The target is [Ribosomal protein bS18]-alanine N-acetyltransferase from Lactobacillales; the sequence shown may be one domain of it.

Target sequence: MIRELELGDIKELLAVQRLTYDGQTPWTRSGFLSELYSRYTHLYLGVVHEEKVIGFMGVRLFLEDGHITNIAIIPKFQGWGLGAFLLQEAEIFAKSHRCQTMSLEVRKSNSDAQRLYRRLGYVSRRVLPNYYNENNEDAIDMVKYLC

Starting binder, a 94-residue minibinder: DHYERKLMKELQEFIEKVKNGDEQDLEDQFDFLLALLQFVIDAHKEGIDKELTFDIIQRIIRVYALVEANDEDLRDELVATMEEVLSKMKELAQ

Folding the sequences together gives this model.
């Protein structure tokens, strides 16, 4: 089941992060609150299985540009195409608001996610040095041209 | 109405405790902030003064972030932001 996320979901979103990033939570509670109640046009979708959030995606729109702010699927449900599904939902949302691009950041070390994004039409645009605070890892900025 | 007055009283007490440097349980602070936030979100969804309630929502989230940071160097900003929330809540109640 797919639904929009609300204030009451914050605890589960933190739990999904811990499972996805080996106990790390890249986004704080206040970070999620800021995203869920942003003034910018946005969408936060959750995948629910047996009444639990097992994955989620956040997208924010600015002018003609969409940006995936967050995407995570717990490991048990990875490999089922949920990540691709959520990205496609974000792209539909961005297109319906006349966006011409969708962008995201991904860890330089995350070869599997980069491969998925390339298969979905994303191309590397630039390297963002020392982007991730916990280990100063670089990010790859990737972009897909919609339409 | 009755619940709104309770929340505003609790906010006033919270502000005074922070000004005085009183020790406070962080989890109790988060619980209160989430209750306050939910109240204003509900009012916003009902269409009550949409710009004012949205502004209050953003400021409560900032208070949450300042409490989460737990940094004494940010105490003045925390107090100022909470006082802005209280002032805007009074405006909403008119």
């Amino acid at each position: 089941m797919i639904r929009e996320l609300e204030l009451g979901d914050i605890k589960e979103l933190l739990a999904v992060q811990r499972l996805t990033y080996d106990g790390q939570t890249p986004w704080t509670r206040s970070g999620f609150l800021s995203e869920l109640y942003s003034r910018y046009t946005h969408l936060y979708l959750g995948v629910v299985h047996e009444e639990k959030v097992i994955g989620f995606m956040g997208v924010r729109l600015f002018l003609e540009d969409g940006h995936i702010t967050n995407i995570a699927i717990i490991p048990k449900f990875q490999g089922w195409g949920l990540g691709a599904f959520l990205l496609q939902e974000a792209e539909i949302f961005a297109k319906s608001h006349r966006c011409q691009t969708m962008s995201l950041e991904v860890r330089k070390s995350n070869s599997d996610a980069q491969r998925l994004y390339r298969r979905l039409g994303y191309v590397s645009r630039r390297v963002l040095p020392n982007y991730y605070n916990e280990n100063n890892e670089d990010a790859i900025d990737m972009v897909k041209y919609l339409c | 109405d009755h619940y709104e007055r309770k929340l505003m009283k609790e906010l006033q007490e919270f502000i005074e405790k922070v000004k005085n440097g009183d020790e406070q349980d962080l989890e109790d602070q988060f619980d209160f902030l989430l209750a306050l936030l939910q109240f204003v979100i509900d009012a916003h969804k009902e269409g009550i003064d949409k710009e004012l309630t949205f502004d209050i929502i953003q400021r409560i989230i900032r208070v949450y972030a300042l409490v989460e940071a737990n940094d004494e160097d940010l105490r003045d900003e925390l107090v100022a932001t909470m006082e802005e929330v209280l002032s805007k809540m009074k405006e909403l109640a008119q």

Structures and binding outcomes here are all model predictions, not measurements, so experiments could give a different picture.

### Variant 1: L37P + E68N

This variant combined L37P, in binder helix 2, with E68N, in binder helix 3. Against the starting design, the first baseline, it was computed to be strongly unfavorable. Leu37 had rested against target Leu7 and Leu33. Glu68 had touched target Thr28 and hydrogen-bonded to Ser30 and to the backbone of Arg29. With both edits in place, the model found no binding pose it trusted. Proline tends to break helices, which probably hurt at position 37, but the pair can't be separated here. The baseline stayed as it was.

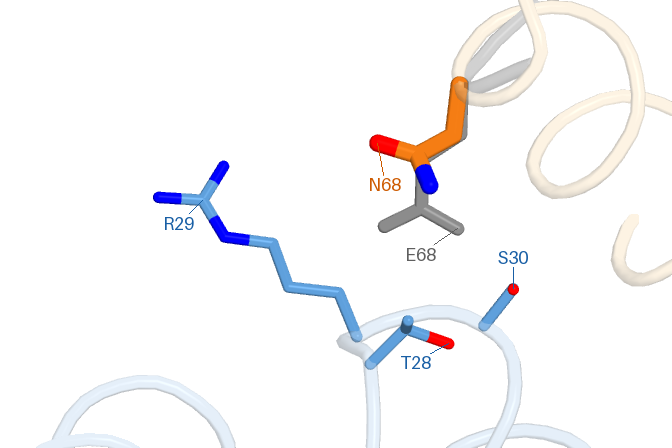
Binder edit E68N laid onto the earlier design's pose, with the old side chain in gray, the new one in orange, and target residues Thr28, Arg29 and Ser30 in blue. Dashes in these pictures mark polar contacts in a single prediction; the text counts only contacts that most of the models share.

### Variant 2: I57V + E68N

The second variant paired I57V with E68N, both in binder helix 3, and was also computed to be strongly unfavorable. In the baseline, Ile57 lay against target Tyr37, while Glu68 held its polar contacts with Thr28, Arg29 and Ser30. The predicted pose was again unreliable. Valine is smaller than isoleucine, and asparagine lacks glutamate's charge and is shorter, so either edit could have weakened its contact. The baseline was kept.

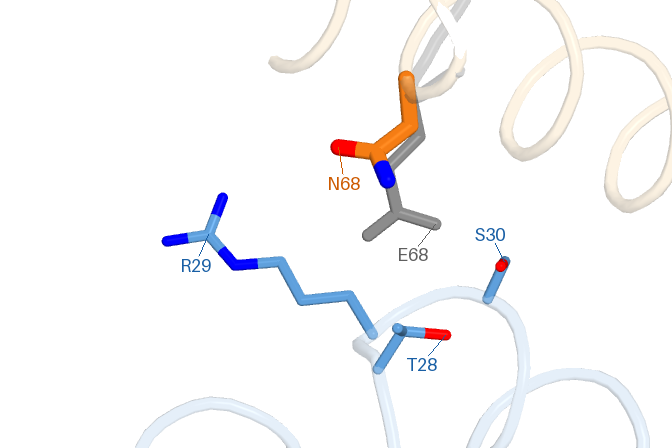
Binder edit E68N laid onto the earlier design's pose, near target residues Thr28, Arg29 and Ser30.

### Variant 3: K45R

K45R, a single edit in binder helix 2, was computed to be neutral, neither favorable nor unfavorable. Lys45 had only grazed target Glu6, whereas Arg45 formed a salt bridge with it. The charges suit each other, but the extra contact brought no clear predicted gain, perhaps because a salt bridge exposed to water often adds little. The edit was not carried forward.

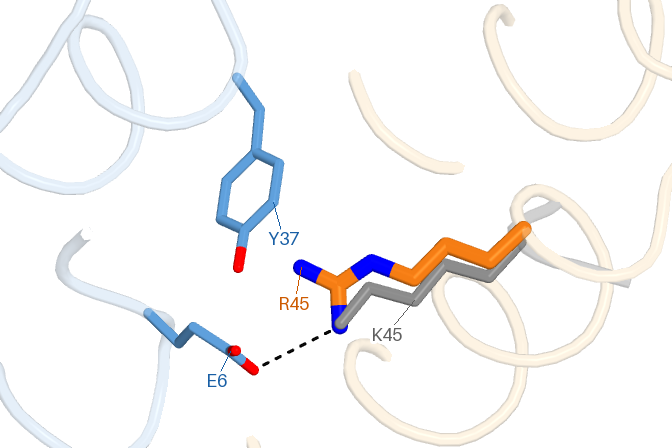
Binder edit K45R, with target residues Glu6 and Tyr37.

### Variant 4: G21L + D71P

This variant changed two binder loop positions, G21L and D71P, and was computed to be favorable. Neither the old nor the new residues had a steady contact with the target. The one contact gained was elsewhere: binder Glu68 now also packed against target Ser30. Glycine is flexible and proline is rigid, so the edits may have steadied the binder itself, but the contacts don't establish that or say which edit mattered. Both were carried forward into the new baseline.

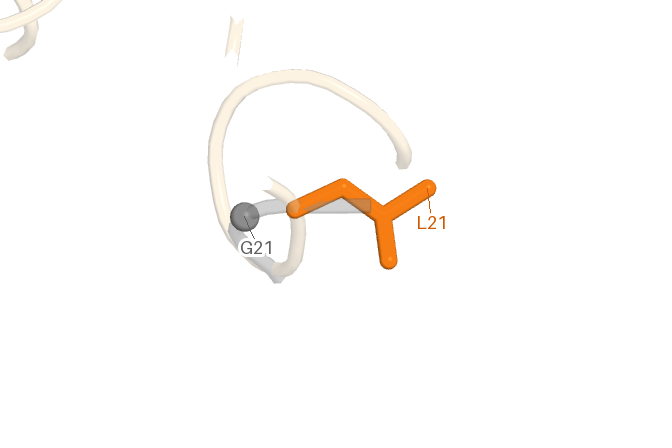
Binder edit G21L, with the old binder laid onto the new pose; no target residue is close enough to be drawn.

### Variant 5: K45R

Here K45R was tried again, now on the baseline carrying Leu21 and Pro71. Once more it was computed to be neutral. Lys45 had no steady target contact in this baseline, and Arg45 again made a salt bridge with target Glu6. The result matched the earlier one: opposite charges met, yet the predicted binding hardly moved. The baseline kept Lys45.

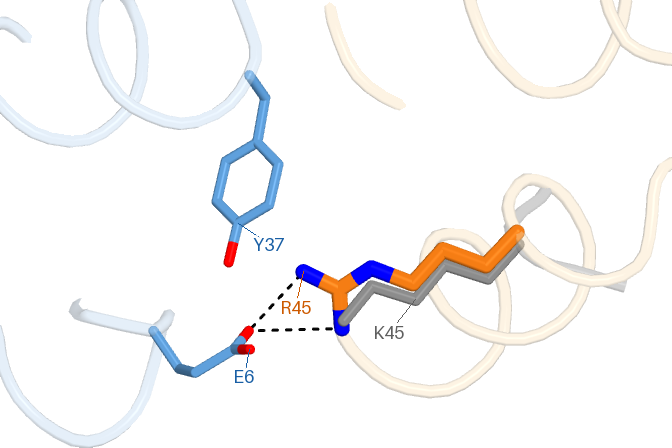
Binder edit K45R on the updated baseline, with target residues Glu6 and Tyr37.

### Variant 6: L34V + I61H

L34V in binder helix 2 and I61H in binder helix 3 were together computed to be strongly unfavorable. Leu34 had sat against target Leu7, and Ile61 against target Leu33 and Ser34. No trustworthy pose survived the two edits. Histidine is more polar than isoleucine and a poorer match for Leu33, which may account for part of the loss, though L34V was changed at the same time. Neither edit was kept.

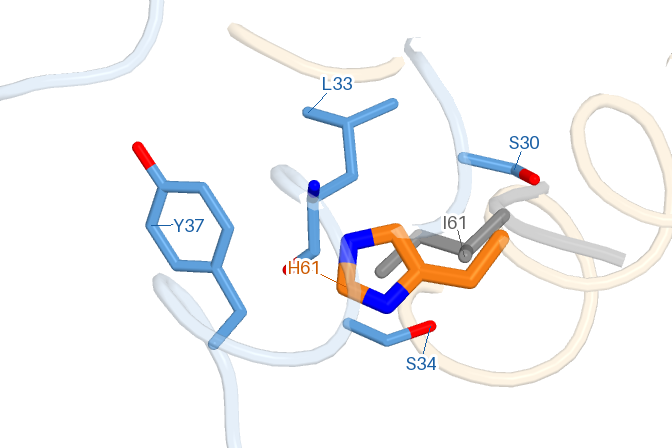
Binder edit I61H laid onto the earlier design's pose, near target residues Ser30, Leu33, Ser34 and Tyr37.

### Variant 7: I41K + F54Y

With I41K in helix 2 and F54Y in helix 3 of the binder, the outcome was computed to be strongly unfavorable. Ile41 had packed against target Leu7 and Tyr37, and Phe54 against target Arg39. The model lost confidence in how the variant docked. A charged lysine is a poor replacement for isoleucine beside Leu7, a likely contributor, while the effect of F54Y alone remained unknown. The baseline was unchanged.

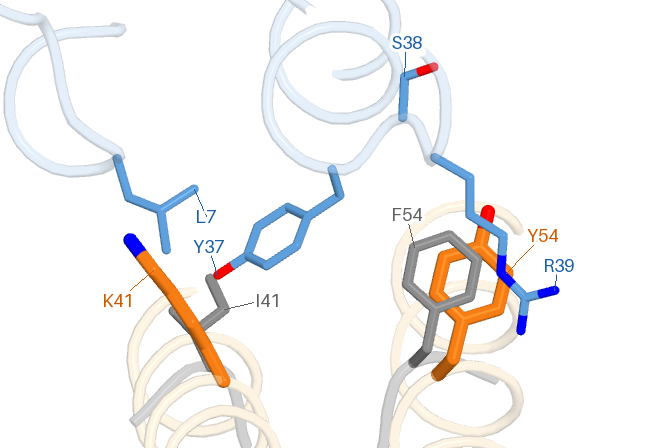
Binder edits F54Y and I41K, with target residues Leu7, Tyr37, Ser38 and Arg39.

### Variant 8: I41M

I41M, tested by itself, was computed to be strongly unfavorable. The baseline's Ile41 touched target Leu7 and Tyr37; with Met41, no dependable pose emerged. Methionine is also hydrophobic, so greasiness alone evidently did not satisfy the model here. The likelier issue is shape, since methionine is longer, unbranched and more flexible. Ile41 stayed in the baseline.

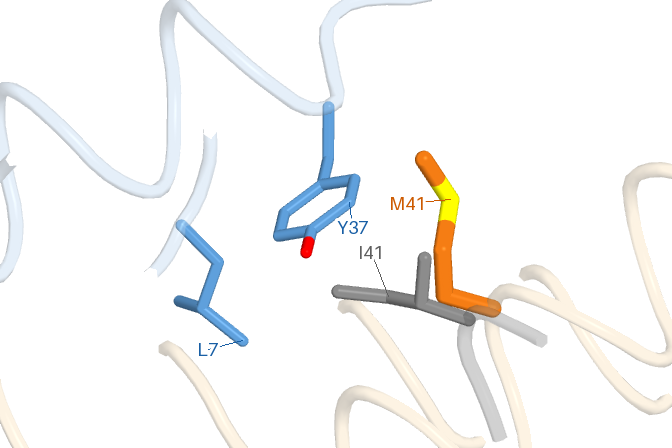
Binder edit I41M, with target residues Leu7 and Tyr37.

### Variant 9: F32Y

The single edit F32Y, in binder helix 2, was computed to be strongly unfavorable. Phe32 had no steady contact with the target, so the interface does not explain the result. Tyrosine adds a polar hydroxyl to the ring, and one possibility is that this disturbed packing within the binder. Whatever the cause, the predicted pose became unreliable, and Phe32 was retained.

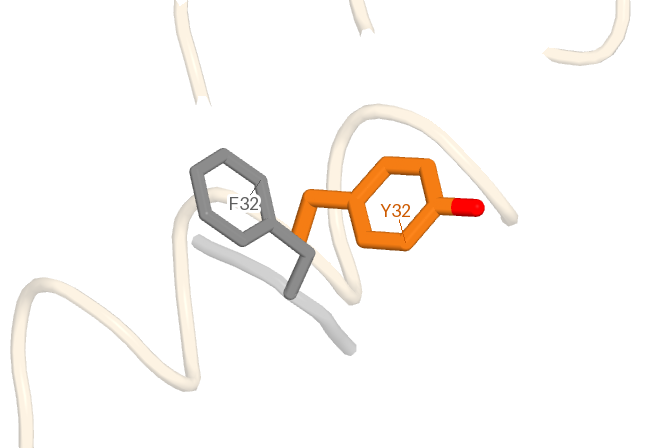
Binder edit F32Y; no target residue is close enough to be drawn.

### Variant 10: F30D + E68S

F30D in helix 2 and E68S in helix 3 of the binder were jointly computed to be unfavorable, by a plain margin rather than a drastic one. Phe30 had no steady target contact, and Asp30 only brushed target Arg29. Glu68, by contrast, had hydrogen-bonded to target Thr28 and Ser30 and to the backbone of Arg29 and Ser30. Ser68 kept none of this, plausibly because its side chain is too short. The baseline remained in place.

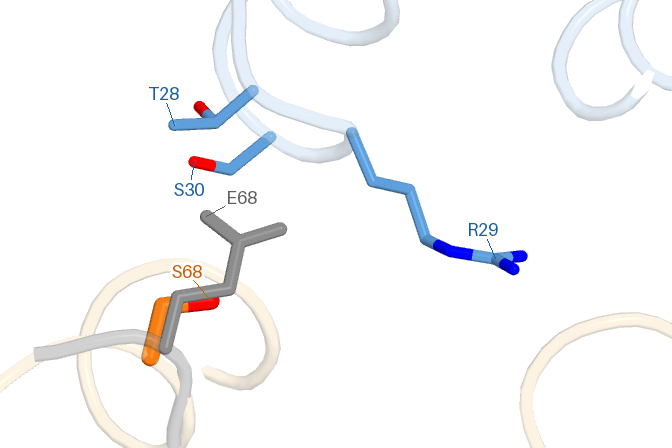
Binder edit E68S, with target residues Thr28, Arg29 and Ser30.

### Variant 11: F54K + I61E

This variant placed two charged residues in binder helix 3, F54K and I61E, and was computed to be strongly unfavorable. Phe54 had packed on target Arg39, and Ile61 on target Leu33 and Ser34. Lys54 would bring positive charge towards a positive arginine, and Glu61 would bring charge towards a leucine. Both are plausible reasons for the lost pose, but the variant doesn't divide the blame. Neither edit went forward.

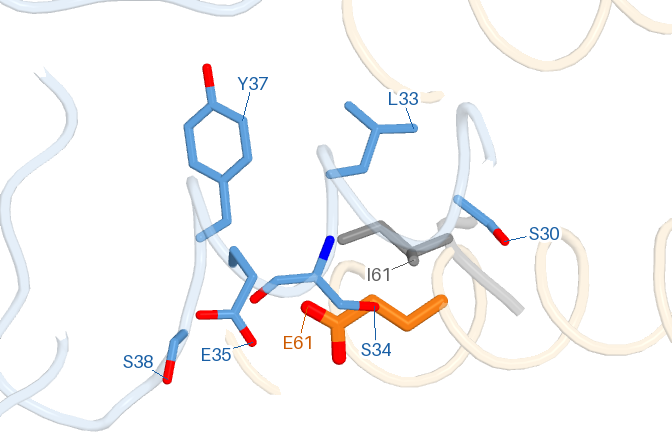
Binder edit I61E laid onto the earlier design's pose, near target residues Ser30, Leu33, Ser34, Glu35, Tyr37 and Ser38.

### Variant 12: L37G + F54I

L37G in helix 2 combined with F54I in helix 3 of the binder was computed to be strongly unfavorable. Leu37 had covered target Leu7 and Leu33, and Phe54 had rested on target Arg39. Glycine has no side chain to fill Leu37's place, and isoleucine lacks phenylalanine's aromatic ring. Either loss might have mattered, and the model no longer gave a convincing pose. The baseline held.

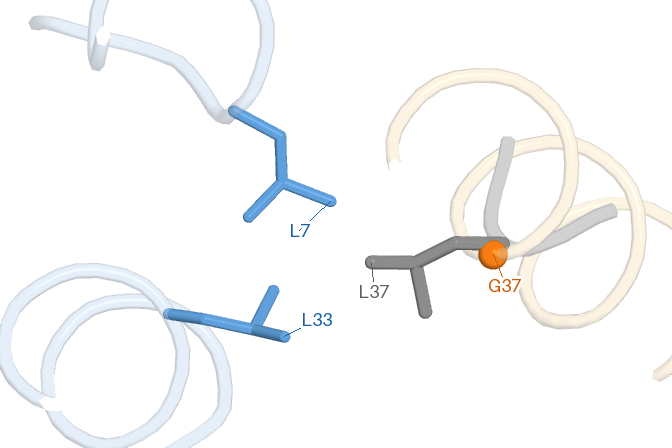
Binder edit L37G, with target residues Leu7 and Leu33.

### Variant 13: Q38V + Y64F

Q38V, in binder helix 2, and Y64F, in binder helix 3, were together computed to be strongly unfavorable. Gln38 had packed on target Leu7, and Tyr64 on target Arg29 and Leu33. Both replacements could in principle still make nonpolar contacts, so the listed contacts don't readily explain so large a drop. Each edit did remove a polar group, which may be relevant. Gln38 and Tyr64 were retained.

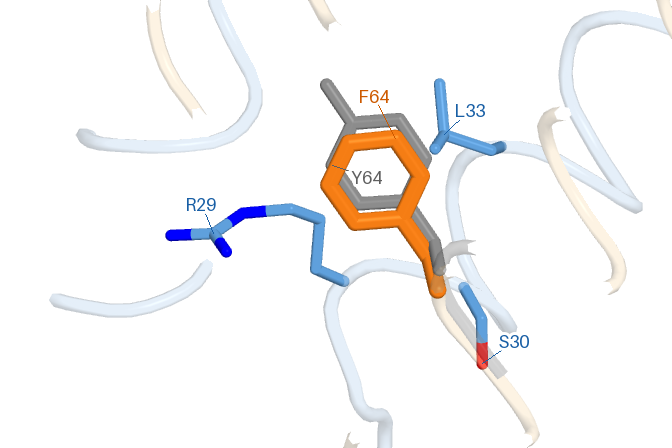
Binder edit Y64F, with target residues Arg29, Ser30 and Leu33.

### Variant 14: L34E

The single edit L34E, in binder helix 2, was computed to be favorable. Glu34 still packed against target Leu7, as Leu34 had, while a salt bridge between binder Glu51 and target Arg39 disappeared. The contacts therefore don't explain the gain. They show only that this position could accept a charged side chain without giving up Leu7. L34E joined G21L and D71P in the new baseline.

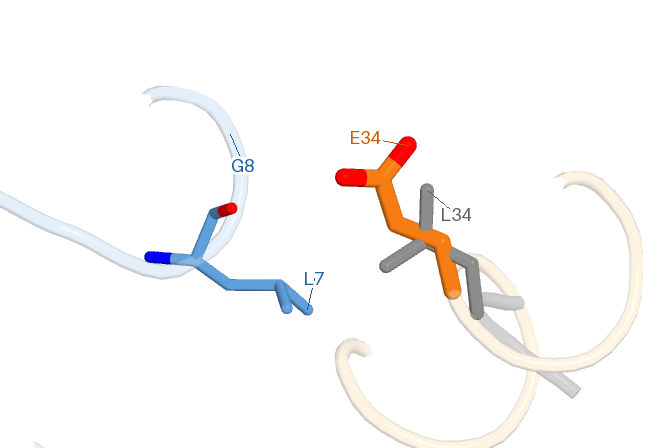
Binder edit L34E, with target residues Leu7 and Gly8.

### Variant 15: E34W + Q58P

E34W in helix 2 and Q58P in helix 3 of the binder were computed to be strongly unfavorable as a pair. Trp34 touched more of the target than Glu34 had, reaching Ile10, Arg29 and Leu33 as well as Leu7. Pro58, however, lost the side-chain hydrogen bond that Gln58 had made to the backbone of target Tyr37, and binder Tyr64 lost its contact with target Ser30. Proline within a helix is a likely culprit, though not an isolated one. Glu34 and Gln58 stayed.

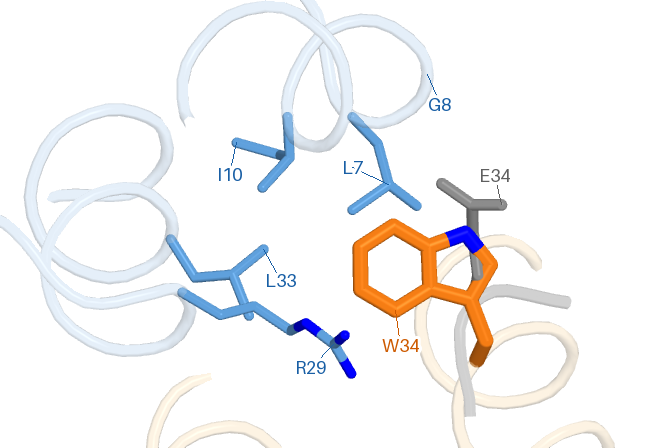
Binder edit E34W, with target residues Leu7, Gly8, Ile10, Arg29 and Leu33.

### Variant 16: I61S

I61S, a lone edit in binder helix 3, was computed to be strongly unfavorable. Ile61 had packed against target Ser30 and Leu33, and the model could not place the Ser61 variant with confidence. Serine is small and polar, so it probably left Leu33 poorly covered. Because nothing else changed, this loss can be assigned to position 61. The baseline kept its isoleucine.

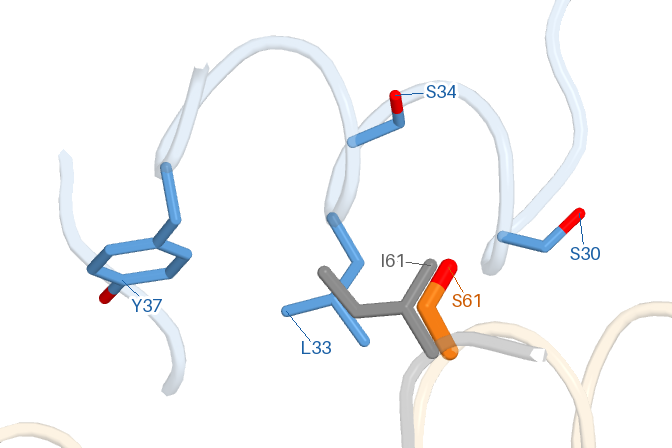
Binder edit I61S, with target residues Ser30, Leu33, Ser34 and Tyr37.

### Variant 17: E27D + E68N

E27D in helix 2 and E68N in helix 3 of the binder were computed to be strongly unfavorable together. Glu27 had made only marginal contact with target Lys11, and Asp27 made none that lasted. Glu68's hydrogen bonds to target Thr28 and Ser30, and to the backbone of Arg29 and Ser30, all vanished with Asn68. The larger loss of contacts was at position 68, which makes E68N the more likely cause, without proving it. Neither edit was adopted.

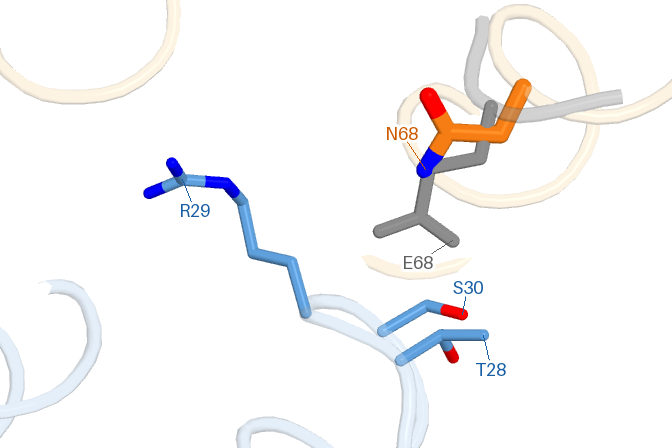
Binder edit E68N, with target residues Thr28, Arg29 and Ser30.

### Variant 18: K45R + I57M

K45R in helix 2 and I57M in helix 3 of the binder were computed to be favorable in combination. Arg45 formed a salt bridge with target Glu6, Met57 kept the contact with target Tyr37, and the salt bridge between binder Glu51 and target Arg39 returned. K45R had been neutral alone on two earlier baselines, which hints that I57M contributed, but I57M was never tested by itself. Both edits were carried forward.

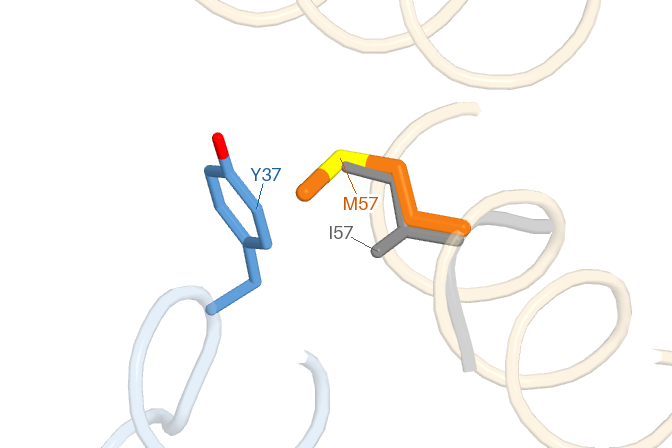
Binder edit I57M, with target residue Tyr37.

### The final design

The last baseline was the best design overall, carrying G21L, D71P, L34E, K45R and I57M. It was computed to be strongly favorable relative to the start, with a confidently predicted interface.

Final binder: DHYERKLMKELQEFIEKVKNLDEQDLEDQFDFLEALLQFVIDAHREGIDKELTFDIMQRIIRVYALVEANPEDLRDELVATMEEVLSKMKELAQ

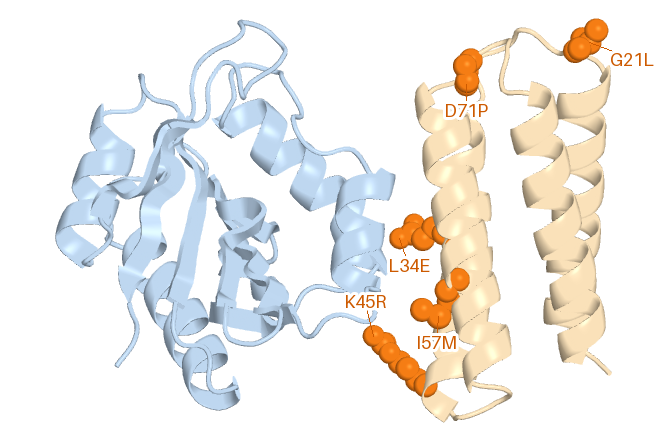
The whole final complex, with the target in pale blue, the binder in pale orange, and the side chains that differ from the start as orange spheres.

### What this target wants from a binder

The predictions favor a two-helix surface with a hydrophobic center and polar contacts around it. In the center, binder Leu37, Ile41 and Ile61 cover target Leu7, Leu33 and Tyr37. Keep isoleucine at 41 and 61: methionine at 41 and serine at 61 each failed alone. Keep leucine at 37 too, although proline and glycine were tested there only alongside other edits.

At 57, the predictions favor a hydrophobic side chain against Tyr37. Methionine did well in a pair, while valine appeared in a failed one. Phe54 on Arg39 and Tyr64 on Arg29, Ser30 and Leu33 are best left alone, since every variant that changed them fared badly, though always with a second edit present.

Among the polar positions, Glu68 stands out. Its side chain reaches Thr28, Arg29 and Ser30, and no variant with asparagine or serine there did well, again always in company. Gln58 is worth keeping for its hydrogen bond to the backbone of Tyr37, and Gln38 for its contact with Leu7, with the same caveat. Arginine at 45 can pair with Glu6, but count on little from that alone. Position 34 accepts glutamate, so not every residue near Leu7 must be hydrophobic.

Avoid proline within the helices, and avoid charged or small polar residues in the central hydrophobic patch. Look beyond the interface as well: F32Y failed and the loop pair G21L + D71P helped, although none of those positions had a steady contact with the target.